Designing an antibody Fv against a Stage 0 sporulation protein A homolog

A binder to this site on the Stage 0 sporulation protein A homolog from Bacillota faced a mixed chemical problem. Acidic, basic and neutral polar side chains shared one helix, flanked by a loop and a partly hydrophobic strand. Covering that surface meant burying nonpolar groups without stranding charges or hydrogen-bonding groups. All structures and binding effects described here were computed, and none was measured.

Target sequence: MNSEKKSQLKKILVVDDEDIIRDLMGEILTLLGYEPILCGSPVDSIQLYLERHDEISLIFIDMIMPEISGRQLFDEFMKIDPTKKVIVLSGYSMEHETQKLLEDGVSAFVQKPVSIKELSKIISENIG

Starting Fv: VH: EVKLEESGGGLVQPGGSMKLSCVASRFKFRFINMNWVRQSPEKGLEWVAQIRYEAQDYATHYAESVKGRFTISRDDSKSSVYLQMNNLRAEDTGIYYCTGTTGLNWGQGTLVTVSA VL: DIVMTQAAPSVPVTPGESVSISCRSSKSVLSSDGFNFLYWFLQRPGQSPQLLIYRASERDSGVPDRFSGSGSGTAFTLRISRVEAEDVGVYYCMQELEGRWTFGAGTKLELK

Modelled complex:
Amino acid sequence: MNSEKKSQLKKILVVDDEDIIRDLMGEILTLLGYEPILCGSPVDSIQLYLERHDEISLIFIDMIMPEISGRQLFDEFMKIDPTKKVIVLSGYSMEHETQKLLEDGVSAFVQKPVSIKELSKIISENIG
Amino acid sequence: EVKLEESGGGLVQPGGSMKLSCVASRFKFRFINMNWVRQSPEKGLEWVAQIRYEAQDYATHYAESVKGRFTISRDDSKSSVYLQMNNLRAEDTGIYYCTGTTGLNWGQGTLVTVSA
Amino acid sequence: DIVMTQAAPSVPVTPGESVSISCRSSKSVLSSDGFNFLYWFLQRPGQSPQLLIYRASERDSGVPDRFSGSGSGTAFTLRISRVEAEDVGVYYCMQELEGRWTFGAGTKLELK
Repeated sequence: MNSEKKSQLKKILVVDDEDIIRDLMGEILTLLGYEPILCGSPVDSIQLYLERHDEISLIFIDMIMPEISGRQLFDEFMKIDPTKKVIVLSGYSMEHETQKLLEDGVSAFVQKPVSIKELSKIISENIG
Repeated sequence: EVKLEESGGGLVQPGGSMKLSCVASRFKFRFINMNWVRQSPEKGLEWVAQIRYEAQDYATHYAESVKGRFTISRDDSKSSVYLQMNNLRAEDTGIYYCTGTTGLNWGQGTLVTVSA
Repeated sequence: DIVMTQAAPSVPVTPGESVSISCRSSKSVLSSDGFNFLYWFLQRPGQSPQLLIYRASERDSGVPDRFSGSGSGTAFTLRISRVEAEDVGVYYCMQELEGRWTFGAGTKLELK
């Protein structure tokens, strides 16, 4: 019997206010062998990241959320721990803002609807 | 800063062929959809072609005026986009720019002249 | 394709004046997400196009606040307050709804 479950899976933070998208991301990440940390509130995610950034290996954030934009959240996360890579999710043709974020240090962009194949590739390229 | 540099333009006879290149630097090219836009005195700025990035299967789109004659392609390892132009016509004459998805960055352009 | 119309081929202006440049589209460029996919570019003599405004009203970084865009759906306006000599050039509107770009014919801003 192998006790692989006791070894730590790499943890991936997902911040998206849309329940359906957040749950789907959680299912895909689990299937790919990661531990999802799902957060539906960008404000709450700032506190979560303050407390748990050391254990988080990769971050996905949605570009459009209530109260705090993906740009604002990226900036807050970089103030807390700039060593973690951030990938942006968007359902929009937000190509101008996407290019600016990529220039400012976001690691990758994924347009919704996401695929398992695309997520697997992006995660493997960015997870430390 | 982001830089785009077009090359490969010149003089060509009607019916001829030419391939344009555009090299990008200081940008995460592999995530950006790329366009060719041309400019002539008669038509001003005219979008020509787009190639999407890898996650969108490098899908291509063309202006009706160039379908079947022009082929856009890219090589992400070289941060380059290309435009193969066949069966060229006088109305294809113009300055050809490459630009990213948003038009935020443009190269200096390369002149294509189609004349007998 | 969506046709973009700039009715004025040129607009004469005295430095310090304010001017407006109009653009109309044959179909709405408002996306289902509520964004107008409408852009304004300036091409100064001998230069490549430069983005000024995206999403009808958002200035690109570094663009002076005397440039402002407005409008929605099918009718759009670029306003330039206190025109300066460096503002001379051709202004193009462009739409990107559905991924296919179309440009207006351009409006040349000329000093009187």

Binder residues are marked HC (heavy chain) or LC (light chain), and unmarked residues belong to the target. Numbering runs sequentially along each chain rather than following an antibody scheme. The starting Fv served as the first lead.

1. LC Y54L/D60Y gave a poorer predicted binder than the starting Fv. Framework residue LC Tyr54 had packed against His96, while LC Asp60 in CDR-L2 had hydrogen-bonded to His96 and formed a salt bridge with Lys100. The variant could not be placed reliably on the target. Tyrosine cannot replace a negative charge, a plausible cost, but either mutation could have been responsible.

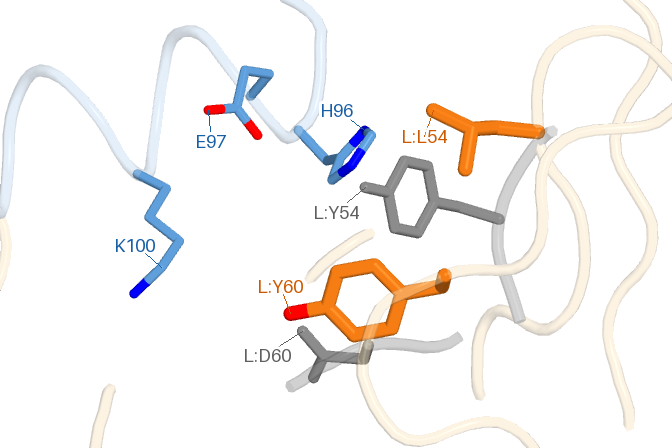
LC Y54L/D60Y near His96, Glu97 and Lys100, with old side chains gray, new ones orange and target residues blue. In every panel, a dashed line is a polar contact in that particular model; the text goes by what most predictions agree on, which may be fewer bonds.

2. HC L104F with LC D33L/Y54F was also a poorer predicted binder. HC Leu104 in CDR-H3 had rested against His96, Gln99 and Lys100, LC Asp33 against Tyr92, and LC Tyr54 against His96. All the replacements were hydrophobic, yet no dependable binding arrangement emerged, leaving the cause unresolved.

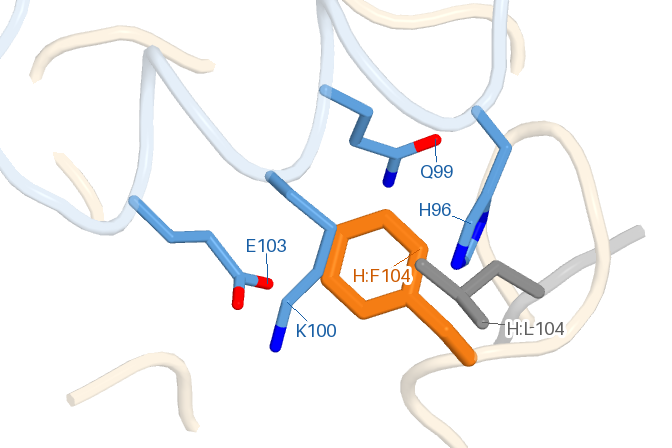
HC L104F beside His96, Gln99, Lys100 and Glu103.

3. LC Y54I alone produced a better predicted binder and became the current lead. Isoleucine packed against His96 as tyrosine had, but its neighbors changed: LC Phe35 reached Ser93, and LC Arg55 hydrogen-bonded to that residue's backbone. The compact, β-branched side chain may have let the light chain settle against the target loop, despite bringing LC Glu58 near the like-charged Glu97.

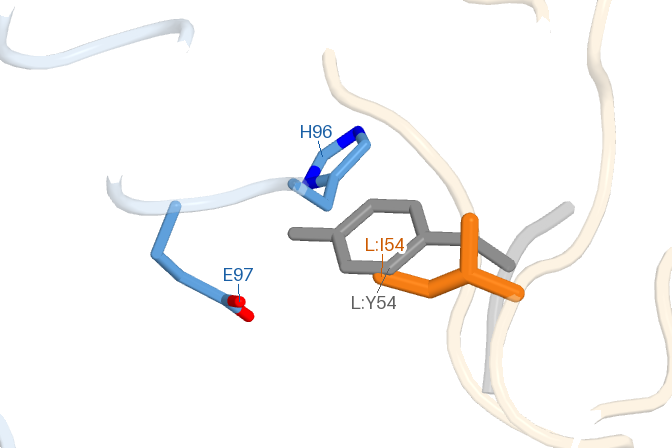
LC Y54I beside His96 and Glu97.

4. A far poorer predicted binder resulted from LC R55K/D60R/L97A, and its position on the target was uncertain. In the current lead, LC Arg55 of CDR-L2 bound both the Ser93 backbone and Glu97, a double role that lysine might struggle to fill. Arginine at LC 60 put a positive charge where aspartate had paired with Lys100. LC Leu97 had made no persistent contact.

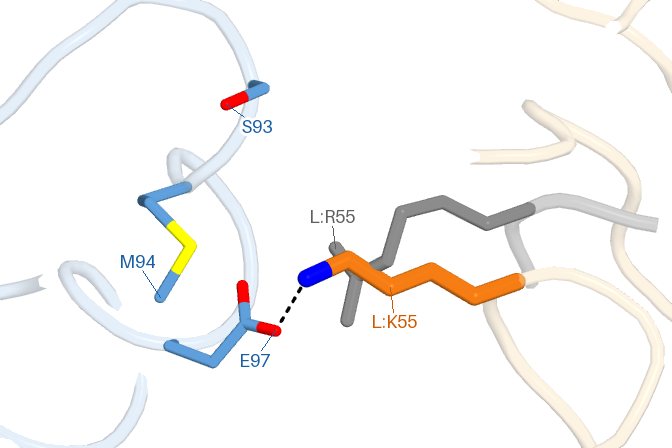
LC R55K near Ser93, Met94 and Glu97.

5. HC Y53P with LC D60F/G99A made a poorer predicted binder. Proline in CDR-H2 gave up tyrosine's packing against Phe109, and LC Phe60 retained neither the His96 hydrogen bond nor the Lys100 salt bridge. HC Leu104 and LC Ser61 also lost hold of Lys100. LC Ala99 only grazed Tyr92, apparently too little compensation.

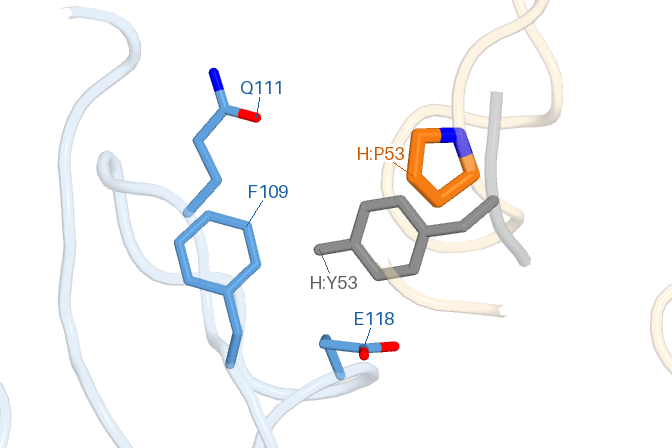
HC Y53P near Phe109, Gln111 and Glu118.

6. HC I32T with LC E58G/E98W was a comparable predicted binder, so the current lead was kept. Threonine in CDR-H1 preserved the packing against Gln99 and added a hydrogen bond. Glycine removed the like charge near Glu97, and tryptophan in CDR-L3 reached Tyr92. HC Thr102 lost its packing against Glu95, however, and the seemingly favorable changes brought no net gain.

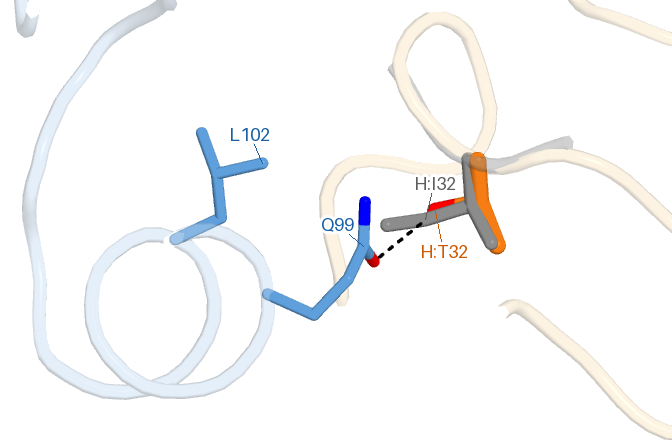
HC I32T beside Gln99 and Leu102.

7. HC Q56D/T102N likewise left predicted binding about the same and was not retained. Aspartate in CDR-H2 lost glutamine's hydrogen bond to Gln111. In CDR-H3, asparagine exchanged threonine's packing against Glu95 and His96 for a hydrogen bond to the His96 backbone, while HC Thr101 gained one to Gln99. The gains and losses may have canceled.

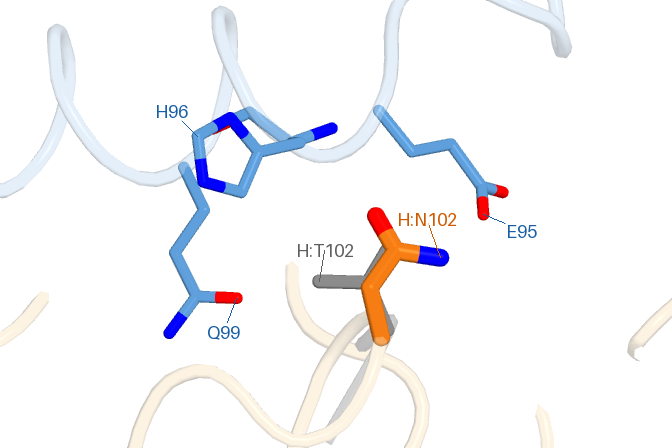
HC T102N beside Glu95, His96 and Gln99.

8. Combining HC E54H with LC F37L/I54E yielded a far poorer predicted binder, with no trustworthy model of the complex. HC Glu54 had formed a salt bridge with Lys121, LC Phe37 had packed against Tyr92 and Ser93, and LC Ile54 had lain against His96. Glutamate at LC 54, close to the acidic Glu97, may have been unfavorable, but its effect could not be separated from the others.

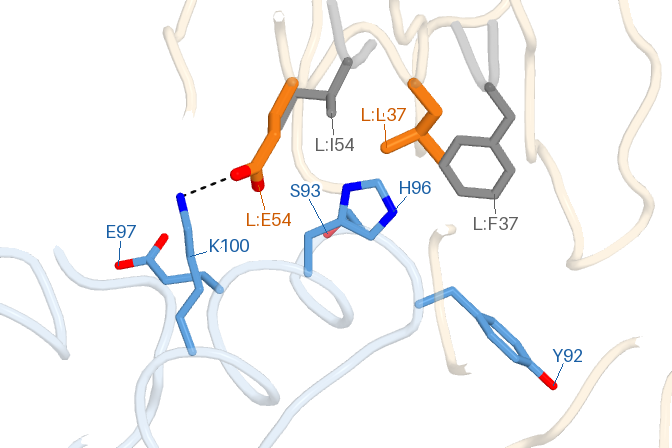
LC I54E and LC F37L near Tyr92, Ser93, His96, Glu97 and Lys100.

9. HC T101N with LC S31N/F35Y was a better predicted binder and replaced the current lead. HC Asn101 in CDR-H3 kept threonine's contacts, adding a hydrogen bond to the Glu95 backbone and packing against Gln99. In CDR-L1, LC Asn31 hydrogen-bonded to Ser93 where serine had made no lasting contact, and LC Tyr35 extended the ring's packing from Ser93 to Met94. HC Asn33 and HC Asn105 gained hydrogen bonds to Glu95 and Gln99, respectively. Amides both donate and accept hydrogen bonds, which probably suited this polar stretch, although no mutation was tested alone.

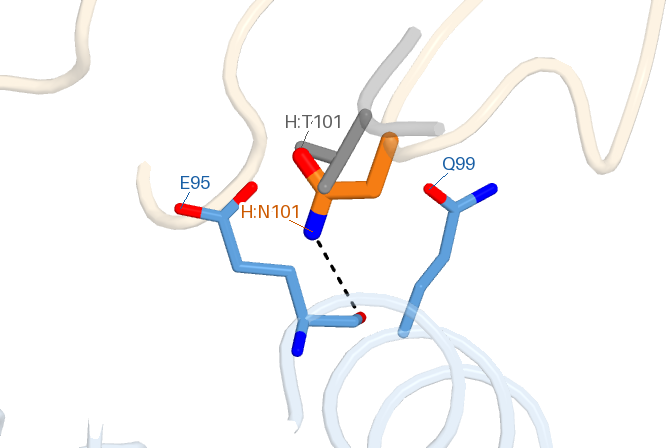
HC T101N beside Glu95 and Gln99.

10. HC F31L/Y53R/G100P gave a better predicted binder, and all three mutations were carried forward. HC Arg53 packed against Phe109 as tyrosine had and also hydrogen-bonded to Gln111, using both its long aliphatic stem and its polar tip. HC Pro100 packed against Gln99, which glycine had only brushed, and may have stiffened CDR-H3. Hydrogen bonding by HC Asn101 shifted from the Glu95 backbone to its side chain, and HC Thr102 bonded to Gln99. There were losses too: HC Leu31 kept Leu102 and Ala108 but no longer reached Ile122, and HC Arg52 lost a salt bridge to Glu95.

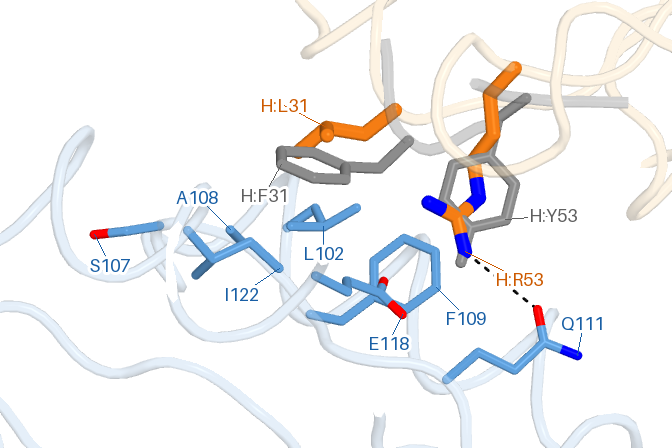
HC F31L/Y53R near Leu102, Ala108, Phe109, Gln111 and Ile122.

11. HC R30L with LC D33N/R55S proved a far poorer predicted binder and could not be positioned with confidence. Leucine in CDR-H1 removed a like charge near Lys121, but also the partner of Glu125. LC Asp33 had only skimmed Ser93. Serine, short and uncharged, was unlikely to reproduce the contacts of LC Arg55 with the Ser93 backbone, Met94 and Glu97. Losing both arginines' salt bridges was a plausible cause.

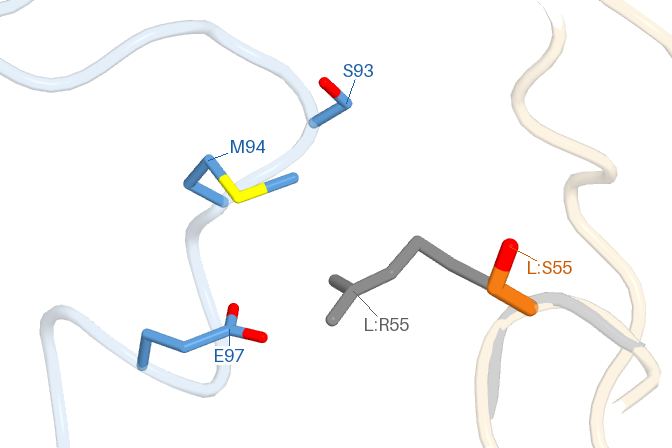
LC R55S, laid onto the earlier design's pose, near Ser93, Met94 and Glu97.

12. A poorer predicted binder came from HC L104A with LC D33S/D60Y. Where leucine had spanned His96, Gln99 and Lys100, alanine made only glancing contact with Gln99, and HC Ile32 lost its packing there too. LC Tyr60 packed against His96 but forfeited the Lys100 salt bridge. LC Ser33, like aspartate, scarcely met Ser93, so the losses along the helix were the likelier explanation.

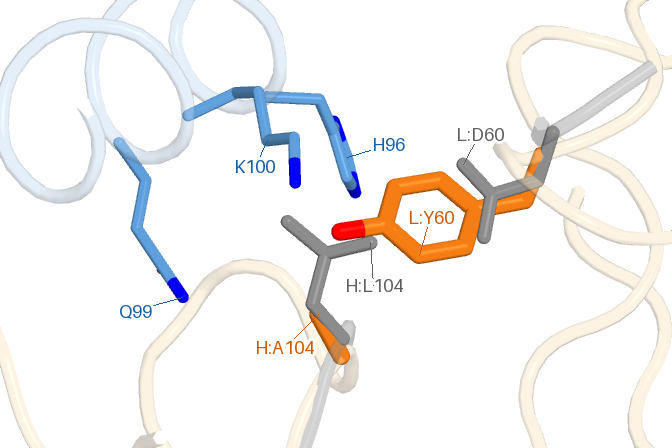
HC L104A and LC D60Y beside His96, Gln99 and Lys100.

13. LC R55T/E98Y/G99M was a far poorer predicted binder, with no reliable placement. In CDR-L3, LC Glu98 and LC Gly99 had been at the fringe of Tyr92, and the larger replacements may have crowded it. Threonine, meanwhile, lacked the reach and charge with which LC Arg55 had joined Ser93 to Glu97. Lysine, serine and threonine at this position had each accompanied a large decline, suggesting a need for arginine, though always alongside other mutations.

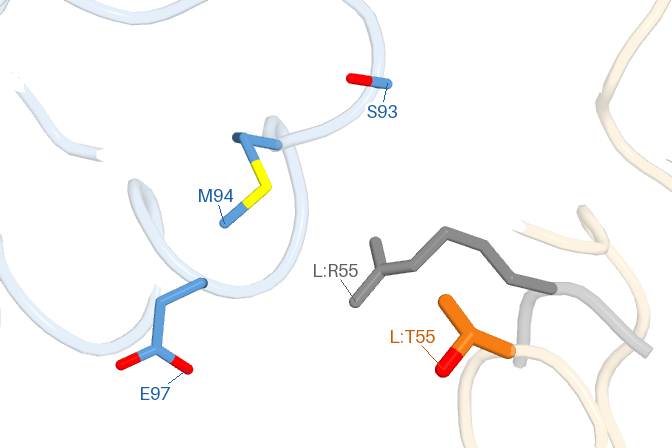
LC R55T near Ser93, Met94 and Glu97.

14. HC F27L/L31F yielded a better predicted binder, which became the current lead. In CDR-H1, HC Leu27 packed against Gln99, whereas phenylalanine had only lightly touched Gln99 and Glu103. Restoring HC Phe31 extended its contacts from Leu102 and Ala108 to Phe109 and Ile122. The ring appeared to fill this hydrophobic patch more fully, suggesting that variant 10 had improved despite its leucine, although the two mutations here shared the credit.

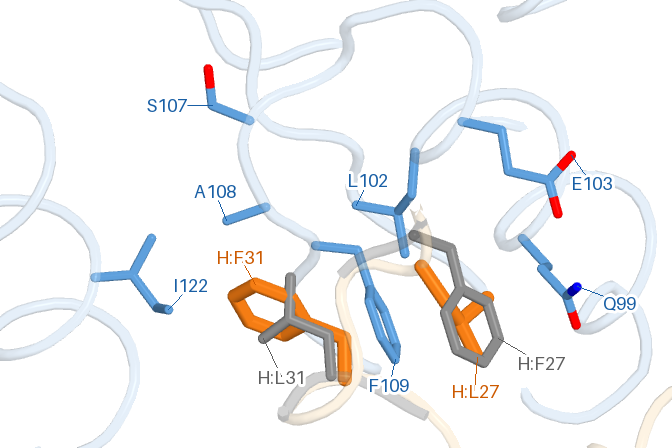
HC L31F/F27L near Gln99, Leu102, Glu103, Ala108, Phe109 and Ile122.

15. HC F31W/R53L with LC E58A gave a poorer predicted binder. Tryptophan's extra bulk reached the same residues as phenylalanine. HC Leu53 still packed against Phe109 but could not hydrogen-bond to Gln111, a possible source of the decline. Neither removing the like charge near Glu97 nor new contacts from HC Asn101 and LC Glu96 to Tyr92 made up the difference.

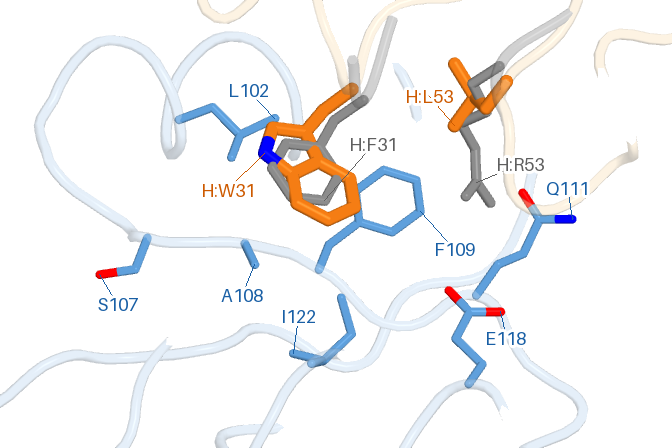
HC F31W/R53L near Leu102, Ala108, Phe109, Gln111 and Ile122.

Variant 14 was the best overall, a far better predicted binder than the starting Fv, with a confidently modelled interface. It carried HC F27L/Y53R/G100P/T101N and LC S31N/F35Y/Y54I.

Final Fv: VH: EVKLEESGGGLVQPGGSMKLSCVASRLKFRFINMNWVRQSPEKGLEWVAQIRREAQDYATHYAESVKGRFTISRDDSKSSVYLQMNNLRAEDTGIYYCTPNTGLNWGQGTLVTVSA VL: DIVMTQAAPSVPVTPGESVSISCRSSKSVLNSDGYNFLYWFLQRPGQSPQLLIIRASERDSGVPDRFSGSGSGTAFTLRISRVEAEDVGVYYCMQELEGRWTFGAGTKLELK

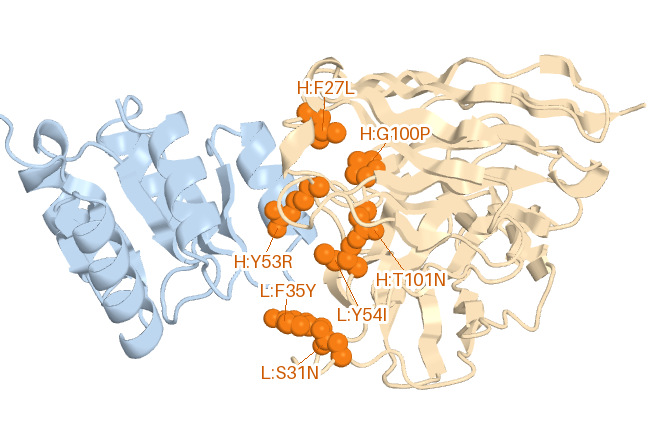
The final complex, with the target pale blue, the binder pale orange and side chains that differ from the start as orange spheres.

The predictions favored a binder that covered the helix from Glu95 to Glu103 and held the surfaces on either side. Along the helix, they favored moderately sized nonpolar side chains (HC Leu27, HC Pro100, HC Leu104 and LC Ile54), with neutral hydrogen-bonding groups at HC 33, 101, 102 and 105 for Glu95 and Gln99. The patch of Leu102, Ala108, Phe109 and Ile122 was best served by HC Phe31, with HC Arg53 reaching across Phe109 to Gln111. The loop from Tyr92 to Met94 suited LC Asn31 and aromatic rings at LC 35 and 37. The preferred charge pairs were LC Arg55 with Glu97, LC Asp60 with Lys100, and HC Arg30 with Glu125.

The predictions argued against replacing those charged residues, moving away from leucine at HC 104, or placing an acid at LC 54. Removing the like charge at LC 58 or adding aromatic bulk brought no consistent benefit. Only LC Y54I was tested alone, so the other preferences remained inferences from combined mutations.